User: The target is a YcgL domain-containing protein from Rhodanobacteraceae.

Target sequence: MIAMHCYVYASLRKADSYLWLARRDAFELLPADLATLLGQLRFALEVDLDEHRRLPLEDARHVLANLRERGWHLQLPPTEGLAGHQPDYHRGPRGDSTH

Starting minibinder: SEEERRKRERVTYLLDVFMIQPYLVDYEEVRRIARIEDLDEQIRVLRGYAERHLRKHRELLRRGEGLSEEERRDVEDAVEGYEAILRELDEIEA

The two are predicted to dock like this:
């Protein structure tokens, strides 16, 4: 799988939320309500992403699918409603291994 | 001051890395560290976090307790990540 070069921005309005773009600064791709929700964006970092790359909070295949289809992906912080609790330090490594 | 502003920006970058890169992450602890207002305290707590996790991941590698090849690579990547964070914190405080 060829890696996709991604550009990641942090929302200054919505804490712990990140916008992934397939093209640098391509904010015109965002729906208007999403752009309003995220507010001002700060460039954070660039990432080379393929389907095998482990991400701490996301499935790389899902991120790649969104980037290919619409040019953007929104990464939200986890919520207690989704997983209940995260008491174990090792929760969330690559793959399904937890220790 | 300009130095404090630059240090704060560098620490913000390190916190972003936890949210994006393939490190093992205690998300709630990283969020708590991000909310620390005093820069010196934030750096001290972040360093302690990185040191603790580095030691834990190094121990996993040393014992080799049932790690698959993929899991071993994940732990090795995490070790490199925490080492890089600690080096950056050393440079920030130099």
């Amino acid at each position: 799988m060829i890696a996709m070069h991604c550009y990641v921005y942090a929302s200054l309005r919505k804490a712990d939320s990140y916008l992934w773009l397939a093209r640098r600064d391509a904010f015109e791709l965002l729906p208007a309500d999403l752009a309003t929700l995220l507010g001002q964006l700060r460039f954070a970092l660039e990432v080379d992403l393929d389907e095998h790359r482990r991400l701490p909070l996301e499935d790389a295949r899902h991120v790649l699918a969104n980037l290919r289809e619409r040019g953007w992906h929104l990464q939200l912080p986890p919520t207690e409603g989704l997983a209940g609790h995260q008491p174990d330090y090792h929760r969330g490594p690559r793959g399904d291994s937890t220790h | 001051s300009e130095e404090e502003r630059r240090k704060r920006e560098r620490v913000t970058y390190l916190l972003d890395v936890f949210m994006i890169q393939p490190y093992l992450v205690d998300y709630e602890e990283v969020r708590r560290i991000a909310r620390i207002e005093d820069l010196d305290e934030q750096i001290r707590v972040l360093r302690g976090y990185a040191e603790r996790h580095l030691r834990k991941h190094r121990e996993l590698l040393r014992r080799g307790e049932g790690l698959s090849e993929e899991e071993r690579r994940d732990v090795e990547d995490a070790v490199e990540g925490y080492e890089a964070i600690l080096r950056e914190l050393d440079e920030i405080e130099a």

Reply: All structures and binding effects here, however plausible, are computed predictions rather than measurements.

User: The first round pairs the binder mutations Gln21Val and Asp26Leu. Gln21, in helix 1, hydrogen-bonds to target Arg53, while loop residue Asp26 has no steady partner. What happens?

Reply: The variant is a poorer predicted binder, so the starting design remains the incumbent. No reliable pose emerges. Valine's side chain cannot hydrogen-bond, which may matter, but either mutation could be responsible.

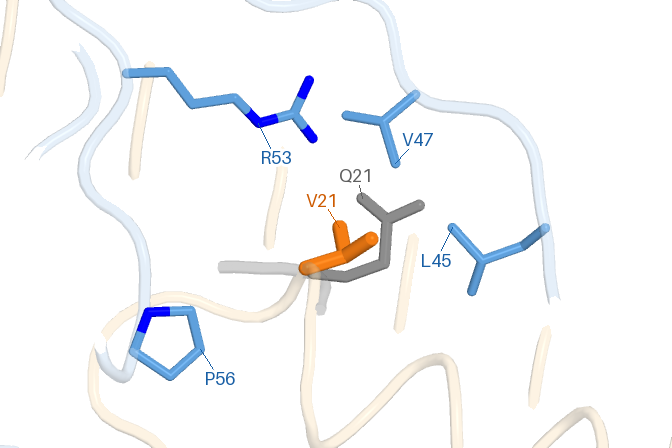
Gln21Val near target Arg53 and Pro56, with the old side chain gray, the new one orange and target residues blue. These views use one predicted model apiece and draw its polar contacts as dashes; the text goes by what most predictions agree on, which may be fewer bonds.

User: What about Asp16Leu with Tyr27Ser? Binder Asp16, in helix 1, forms a salt bridge with target Arg42, hydrogen-bonds to target Tyr18 and touches target Ala44. Tyr27, in helix 2, rests on target Leu57 and Pro78.

Reply: This is predicted to be severely damaging, and the binder cannot be placed with confidence. Leucine lacks the carboxylate and serine lacks the ring, so two separate anchors probably weaken together.

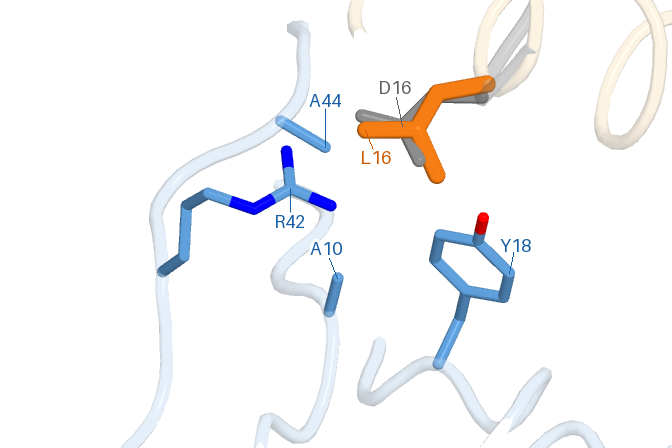
Asp16Leu laid onto the incumbent's pose, near target Tyr18, Arg42 and Ala44.

User: Tyr27His changes that same ring, alongside Lys56Thr in helix 3, where the lysine hydrogen-bonds to target His90. How do they fare?

Reply: They give a poorer predicted binder with an uncertain pose. Histidine, smaller and more polar, may cover target Leu57 and Pro78 less well, though its effect is not isolated.

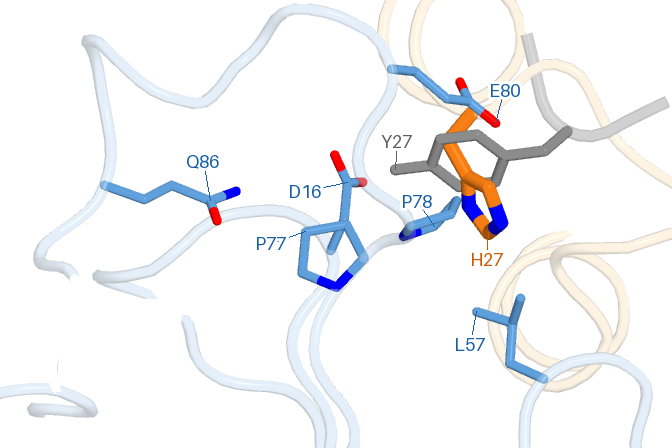
Tyr27His beside target Leu57, Pro77 and Pro78.

User: Next are Phe18Arg and Ile20Met in helix 1. Phe18 grazes target Pro56, and Ile20 sits against target Val8, Trp20 and Leu45.

Reply: The result is a much poorer predicted binder, without a dependable pose. A long, flexible methionine may fit that hydrophobic strand surface badly, or arginine may be unwelcome where the phenyl ring sits.

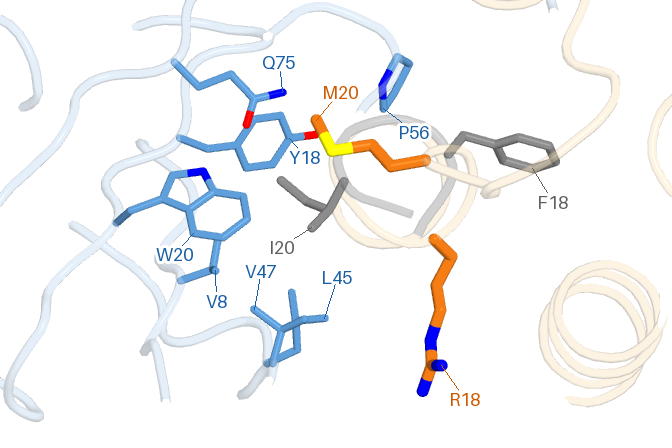
Ile20Met and Phe18Arg with target Val8, Trp20, Leu45 and Pro56.

User: And Ile20Gly at the same patch, together with Thr12Tyr? Binder Thr12, also in helix 1, only brushes target Arg42.

Reply: That pair is predicted to be very damaging. No trustworthy placement remains. Glycine probably leaves the patch uncovered and loosens the helix, although the added tyrosine could contribute.

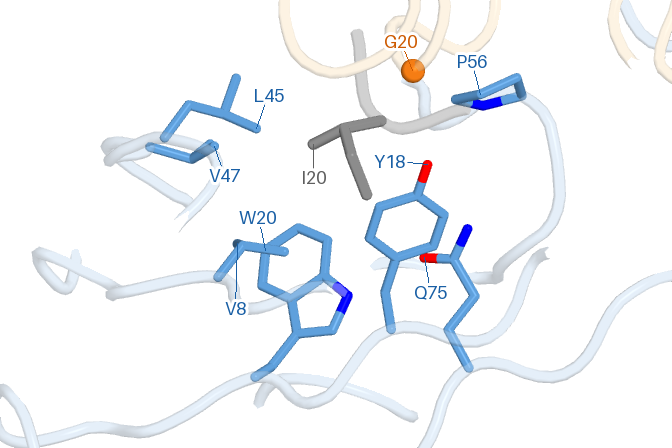
Ile20Gly laid onto the incumbent's pose, facing target Val8, Trp20 and Leu45.

User: How about Leu24Glu with Lys56Gln? Loop residue Leu24 just reaches target Tyr89, and Lys56 has its bond to target His90.

Reply: The mutations are predicted to be tolerated, with no clear change, so the incumbent stays. In a shifted pose, Glu24 meets target Pro87, Gln56 has no lasting contact, and binder Ile20 leaves target Val8. The lysine's bond seems dispensable, unless the new contact compensates.

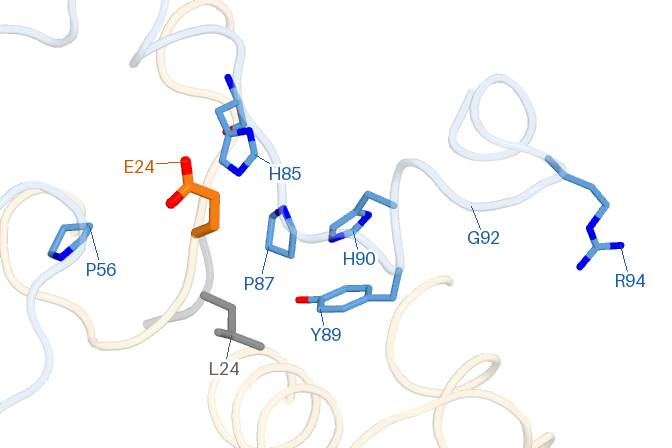
Leu24Glu near target Pro87, Tyr89 and His90.

User: What does Leu24Asn do alone, given that faint contact with target Tyr89?

Reply: It is about as good a predicted binder as the incumbent and is not kept. Asn24 finds no steady partner, suggesting that leucine contributes little in this pose.

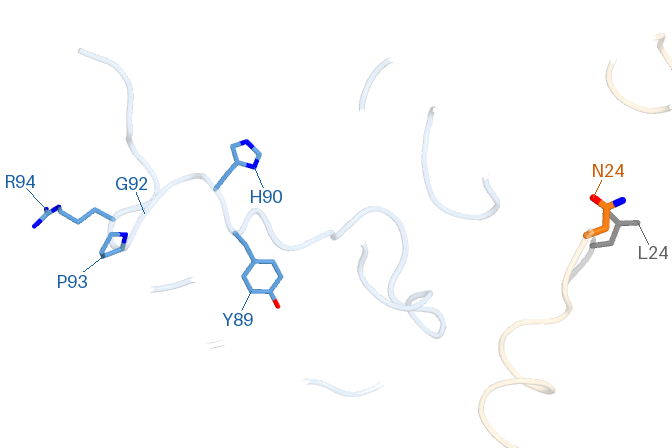
Leu24Asn beside target Tyr89 and His90.

User: Tyr27Arg replaces the ring lying on target Leu57 and Pro78. What follows?

Reply: This single mutation is predicted to be damaging, and the pose becomes uncertain. Together with the serine and histidine variants, it suggests that this nonpolar patch prefers a large aromatic ring to a more polar or charged group.

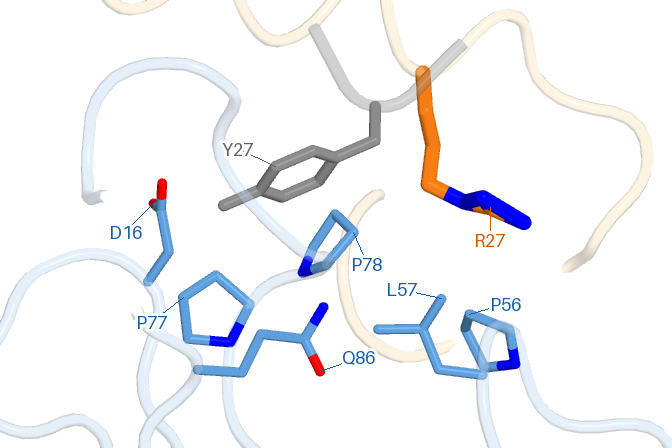
Tyr27Arg near target Asp16, Leu57 and Pro78.

User: Now come Gln21Ser and Pro22Met. Gln21 hydrogen-bonds to target Arg53, and Pro22, just past helix 1, leans on target Arg54.

Reply: This is a much better predicted binder and becomes the incumbent. Ser21 makes a backbone hydrogen bond with target Arg53, while Met22 only skims target Pro56. The pose shifts: binder Val17 reaches target Leu45, binder Tyr23 packs against and hydrogen-bonds to target Arg54, and binder Asp16 loses its packing on target Tyr18. A smaller residue and the removal of proline's constraint may let the turn settle differently, but neither earns the credit alone.

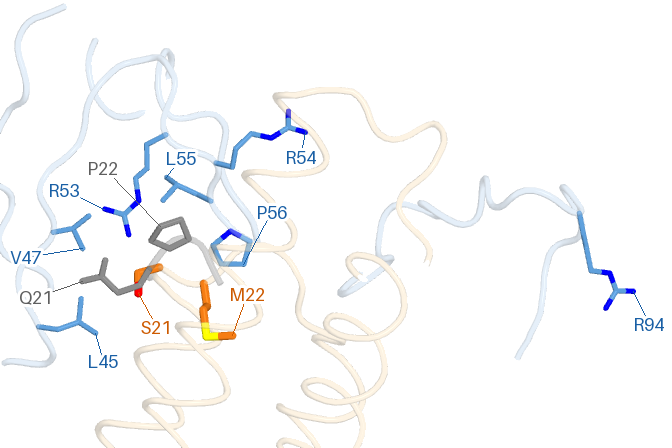
Gln21Ser and Pro22Met with target Arg53, Arg54 and Pro56.

User: What of Tyr82Ile in helix 4, where the tyrosine has no stable target contact?

Reply: It is predicted to be damaging. Isoleucine makes no stable contact either, so the interface does not explain the result.

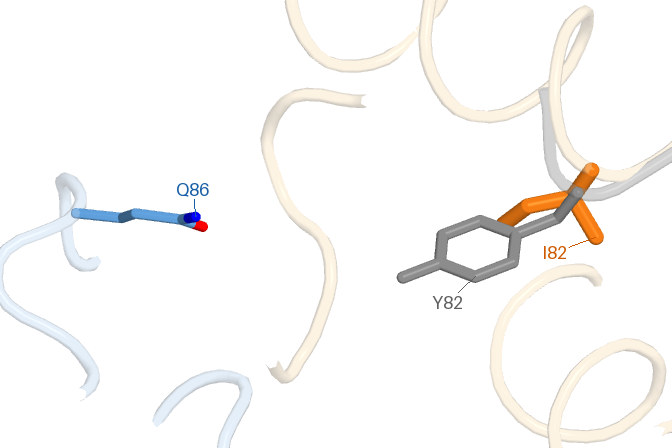
Tyr82Ile with target Gln86.

User: This round combines Leu24Lys and Leu60Val. Leu24 now lies against target Pro87 and Tyr89, and Leu60, in helix 3, against target Tyr89 and His90.

Reply: A poorer predicted binder results. Neither new residue holds a contact, and the pose moves. Binder Met19 gains target Asp16, but binder Tyr23 loses target Pro87, and binder Glu71 and Val75 lose target Tyr89. The leucines plausibly give this target loop a nonpolar resting place in the incumbent's pose.

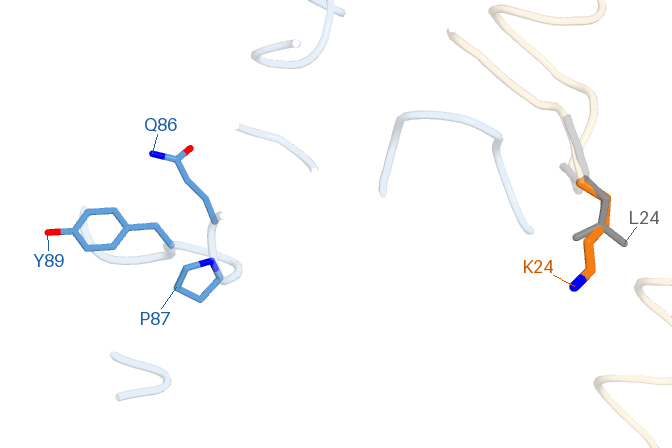
Leu24Lys near target Gln86, Pro87 and Tyr89.

User: And Ile20Val? The isoleucine currently touches target Val8, Tyr18, Trp20 and Leu45.

Reply: The mutation is predicted to be advantageous and is carried forward. Valine keeps the same partners. Binder Asp16 packs against target Tyr18 again, while binder Val17 and Leu24 lose target Leu45 and Pro87, respectively. A compact branched group may seat the helix better while still covering the patch, which fits the methionine and glycine results.

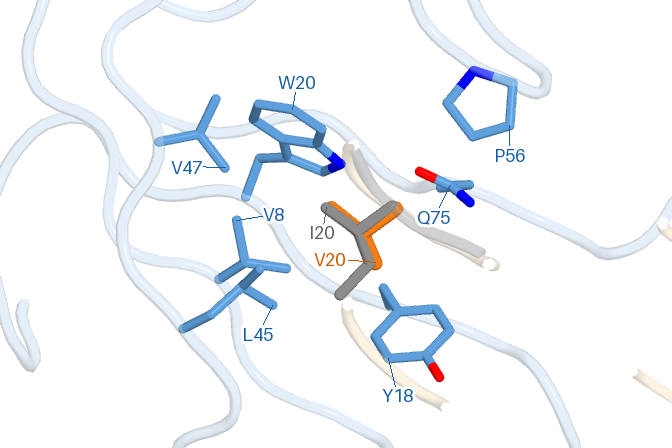
Ile20Val against target Val8, Tyr18, Trp20 and Leu45.

User: Next is Tyr13Thr with Met19Phe, both in helix 1. Tyr13 rests on target Leu45. Met19 touches target Asp16 and Tyr18 and has a backbone hydrogen bond with target Gln75.

Reply: Together they make a poorer predicted binder. Thr13 merely grazes target Arg42 and Ala44, and Phe19 keeps methionine's partners except target Asp16. Lost packing at either position could account for it.

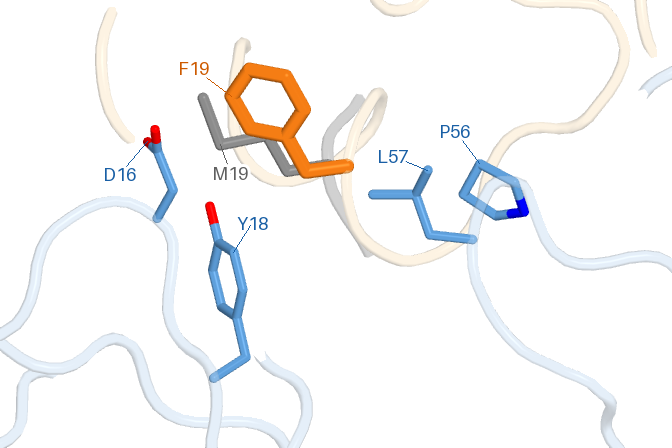
Met19Phe beside target Asp16 and Tyr18.

User: How do Tyr23His and Arg63Trp fare? Loop residue Tyr23 lies against target Arg54 and Gln86, while Arg63, in helix 3, has no regular partner.

Reply: They are predicted to be damaging. His23 keeps target Arg54 but trades target Gln86 for Pro87, which binder Leu24 also regains. Trp63 makes no lasting contact. The smaller ring or an exposed tryptophan might be the cost, but the contacts do not settle it.

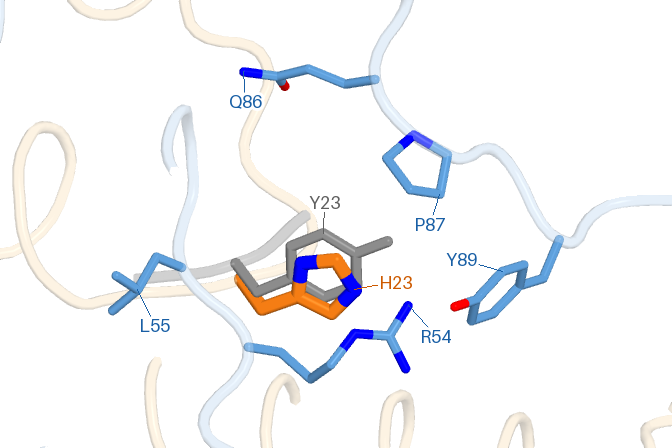
Tyr23His near target Arg54, Gln86 and Pro87.

User: What about Asp16Met with Met19Ser? Binder Asp16 engages target Tyr18, Arg42 and Ala44, and Met19 engages target Asp16, Tyr18 and Gln75.

Reply: The combination is predicted to be highly damaging, leaving no credible pose. It removes the charge facing target Arg42 and much of a side chain beside target Tyr18, probably undermining helix 1's hold on the strands.

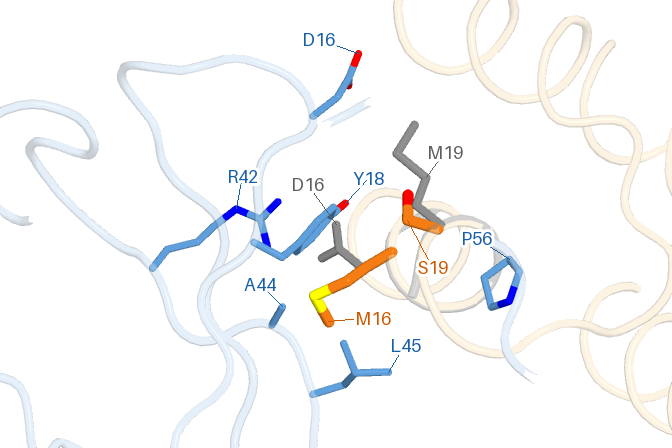
Asp16Met and Met19Ser laid onto the incumbent's pose, near target Asp16, Tyr18 and Arg42.

User: Now Phe18Leu and Met19Arg. Phe18 still only brushes target Pro56, and Met19 has the contacts just described.

Reply: This variant is a better predicted binder and takes over as incumbent. Arg19 adds a salt bridge with target Asp16 and a hydrogen bond to target Tyr18, keeping the packing on that ring and the backbone bond with target Gln75. Leu18 barely reaches target Pro56, which binder Tyr27 now touches. Arginine's length and charge seem well suited to this spot, although leucine may share the credit.

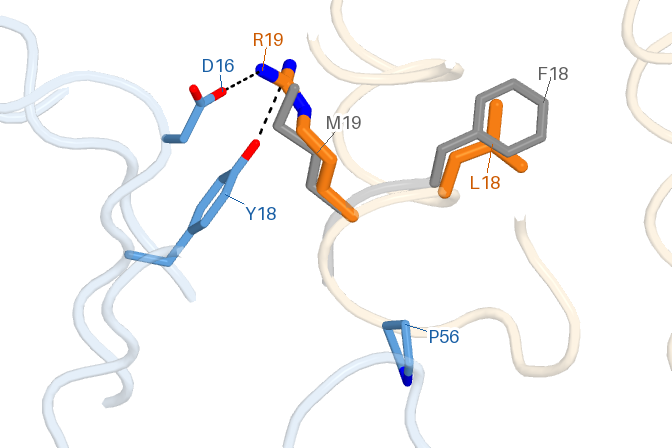
Met19Arg and Phe18Leu with target Asp16, Tyr18 and Pro56.

User: What do Glu70Pro and Glu71Gln do in helix 4? Glu70 forms a salt bridge with target Arg54, and Glu71 leans on target Tyr89.

Reply: The pair is predicted to be tolerated, with no clear gain, so the incumbent stands. Both positions lose their contacts, while binder Arg31 gains a hydrogen bond to the backbone of target Pro78. The glutamates may contribute little, or the new bond may offset their loss.

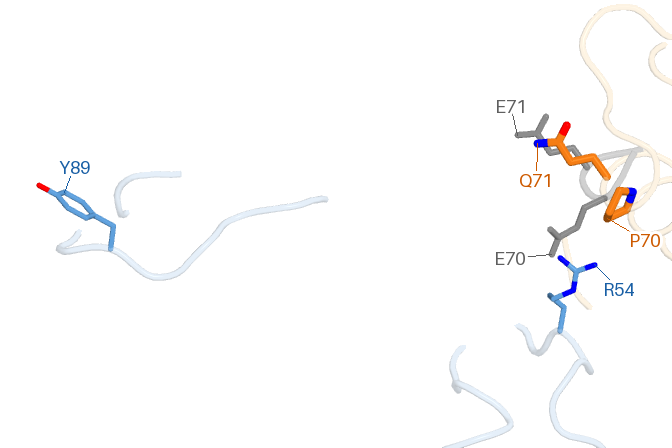
Glu71Gln and Glu70Pro near target Arg54 and Tyr89.

User: And Leu24Phe, where the leucine rests on target Tyr89?

Reply: That yields a poorer predicted binder. Phenylalanine still meets target Tyr89, and binder Asp74 gains packing against target Arg54, but binder Tyr27 loses target Pro56. The bulkier ring may nudge its neighbors out of place.

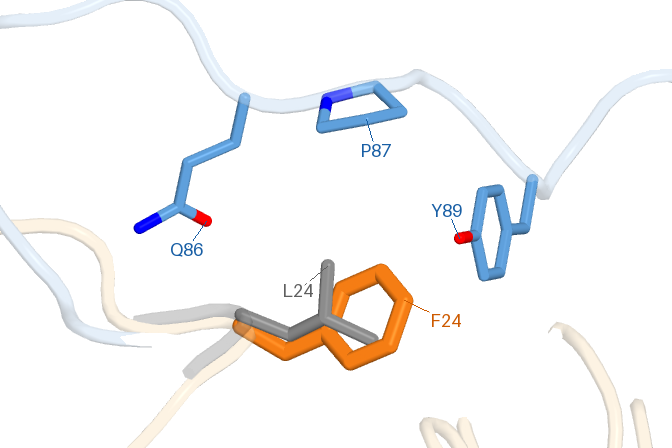
Leu24Phe beside target Gln86, Pro87 and Tyr89.

User: How about Arg31Glu in helix 2? The arginine lies against target Asp16 and forms a salt bridge with it.

Reply: The charge reversal is predicted to be damaging. Glu31 puts a negative charge close to target Asp16, and binder Tyr27 slips off target Pro56. Repulsion in place of attraction is the likely cause.

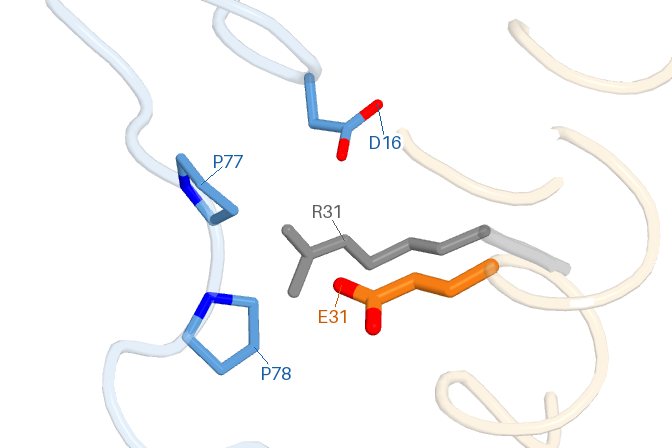
Arg31Glu near target Asp16, Pro77 and Pro78.

User: Which design is best overall?

Reply: The incumbent carrying Phe18Leu, Met19Arg, Ile20Val, Gln21Ser and Pro22Met is a far better predicted binder than the start, and its interface is modelled with confidence.

Final sequence: SEEERRKRERVTYLLDVLRVSMYLVDYEEVRRIARIEDLDEQIRVLRGYAERHLRKHRELLRRGEGLSEEERRDVEDAVEGYEAILRELDEIEA

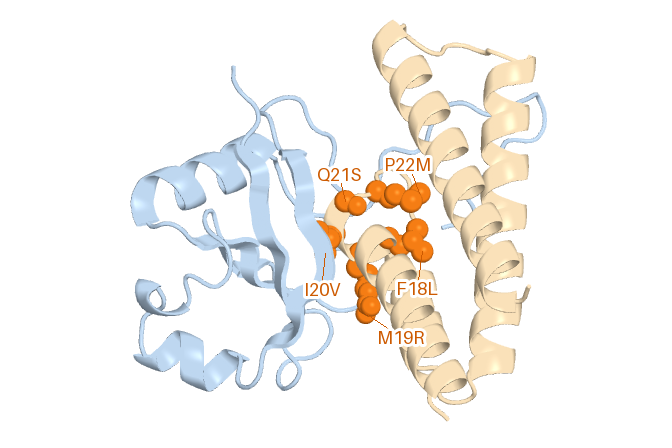
The final complex, with the target pale blue, the binder pale orange and side chains that differ from the start as orange spheres.

User: What does this target want from a binder?

Reply: Against the target's strands, the predictions favor a helix with an acid at position 16, facing target Arg42 and Tyr18, and a compact, branched hydrophobic residue at 20, covering target Val8, Trp20 and Leu45. They also favor tyrosine at 27 over target Leu57 and Pro78, and positive charge around target Asp16, supplied by binder Arg19, Arg31 and Arg35.

Beside target Arg53 and Arg54, binder Ser21 and Met22 are favored as a pair, with Tyr23 packing next to them. Target Tyr89 appears best served by moderately sized nonpolar residues such as binder Leu24 and Leu60.

The predictions argue against an acid at 31, arginine at 27, phenylalanine at 24 and, for unclear reasons, isoleucine at 82. The largest predicted losses, all from paired mutations, come in variants that remove the acid at 16 or put glycine or methionine at 20.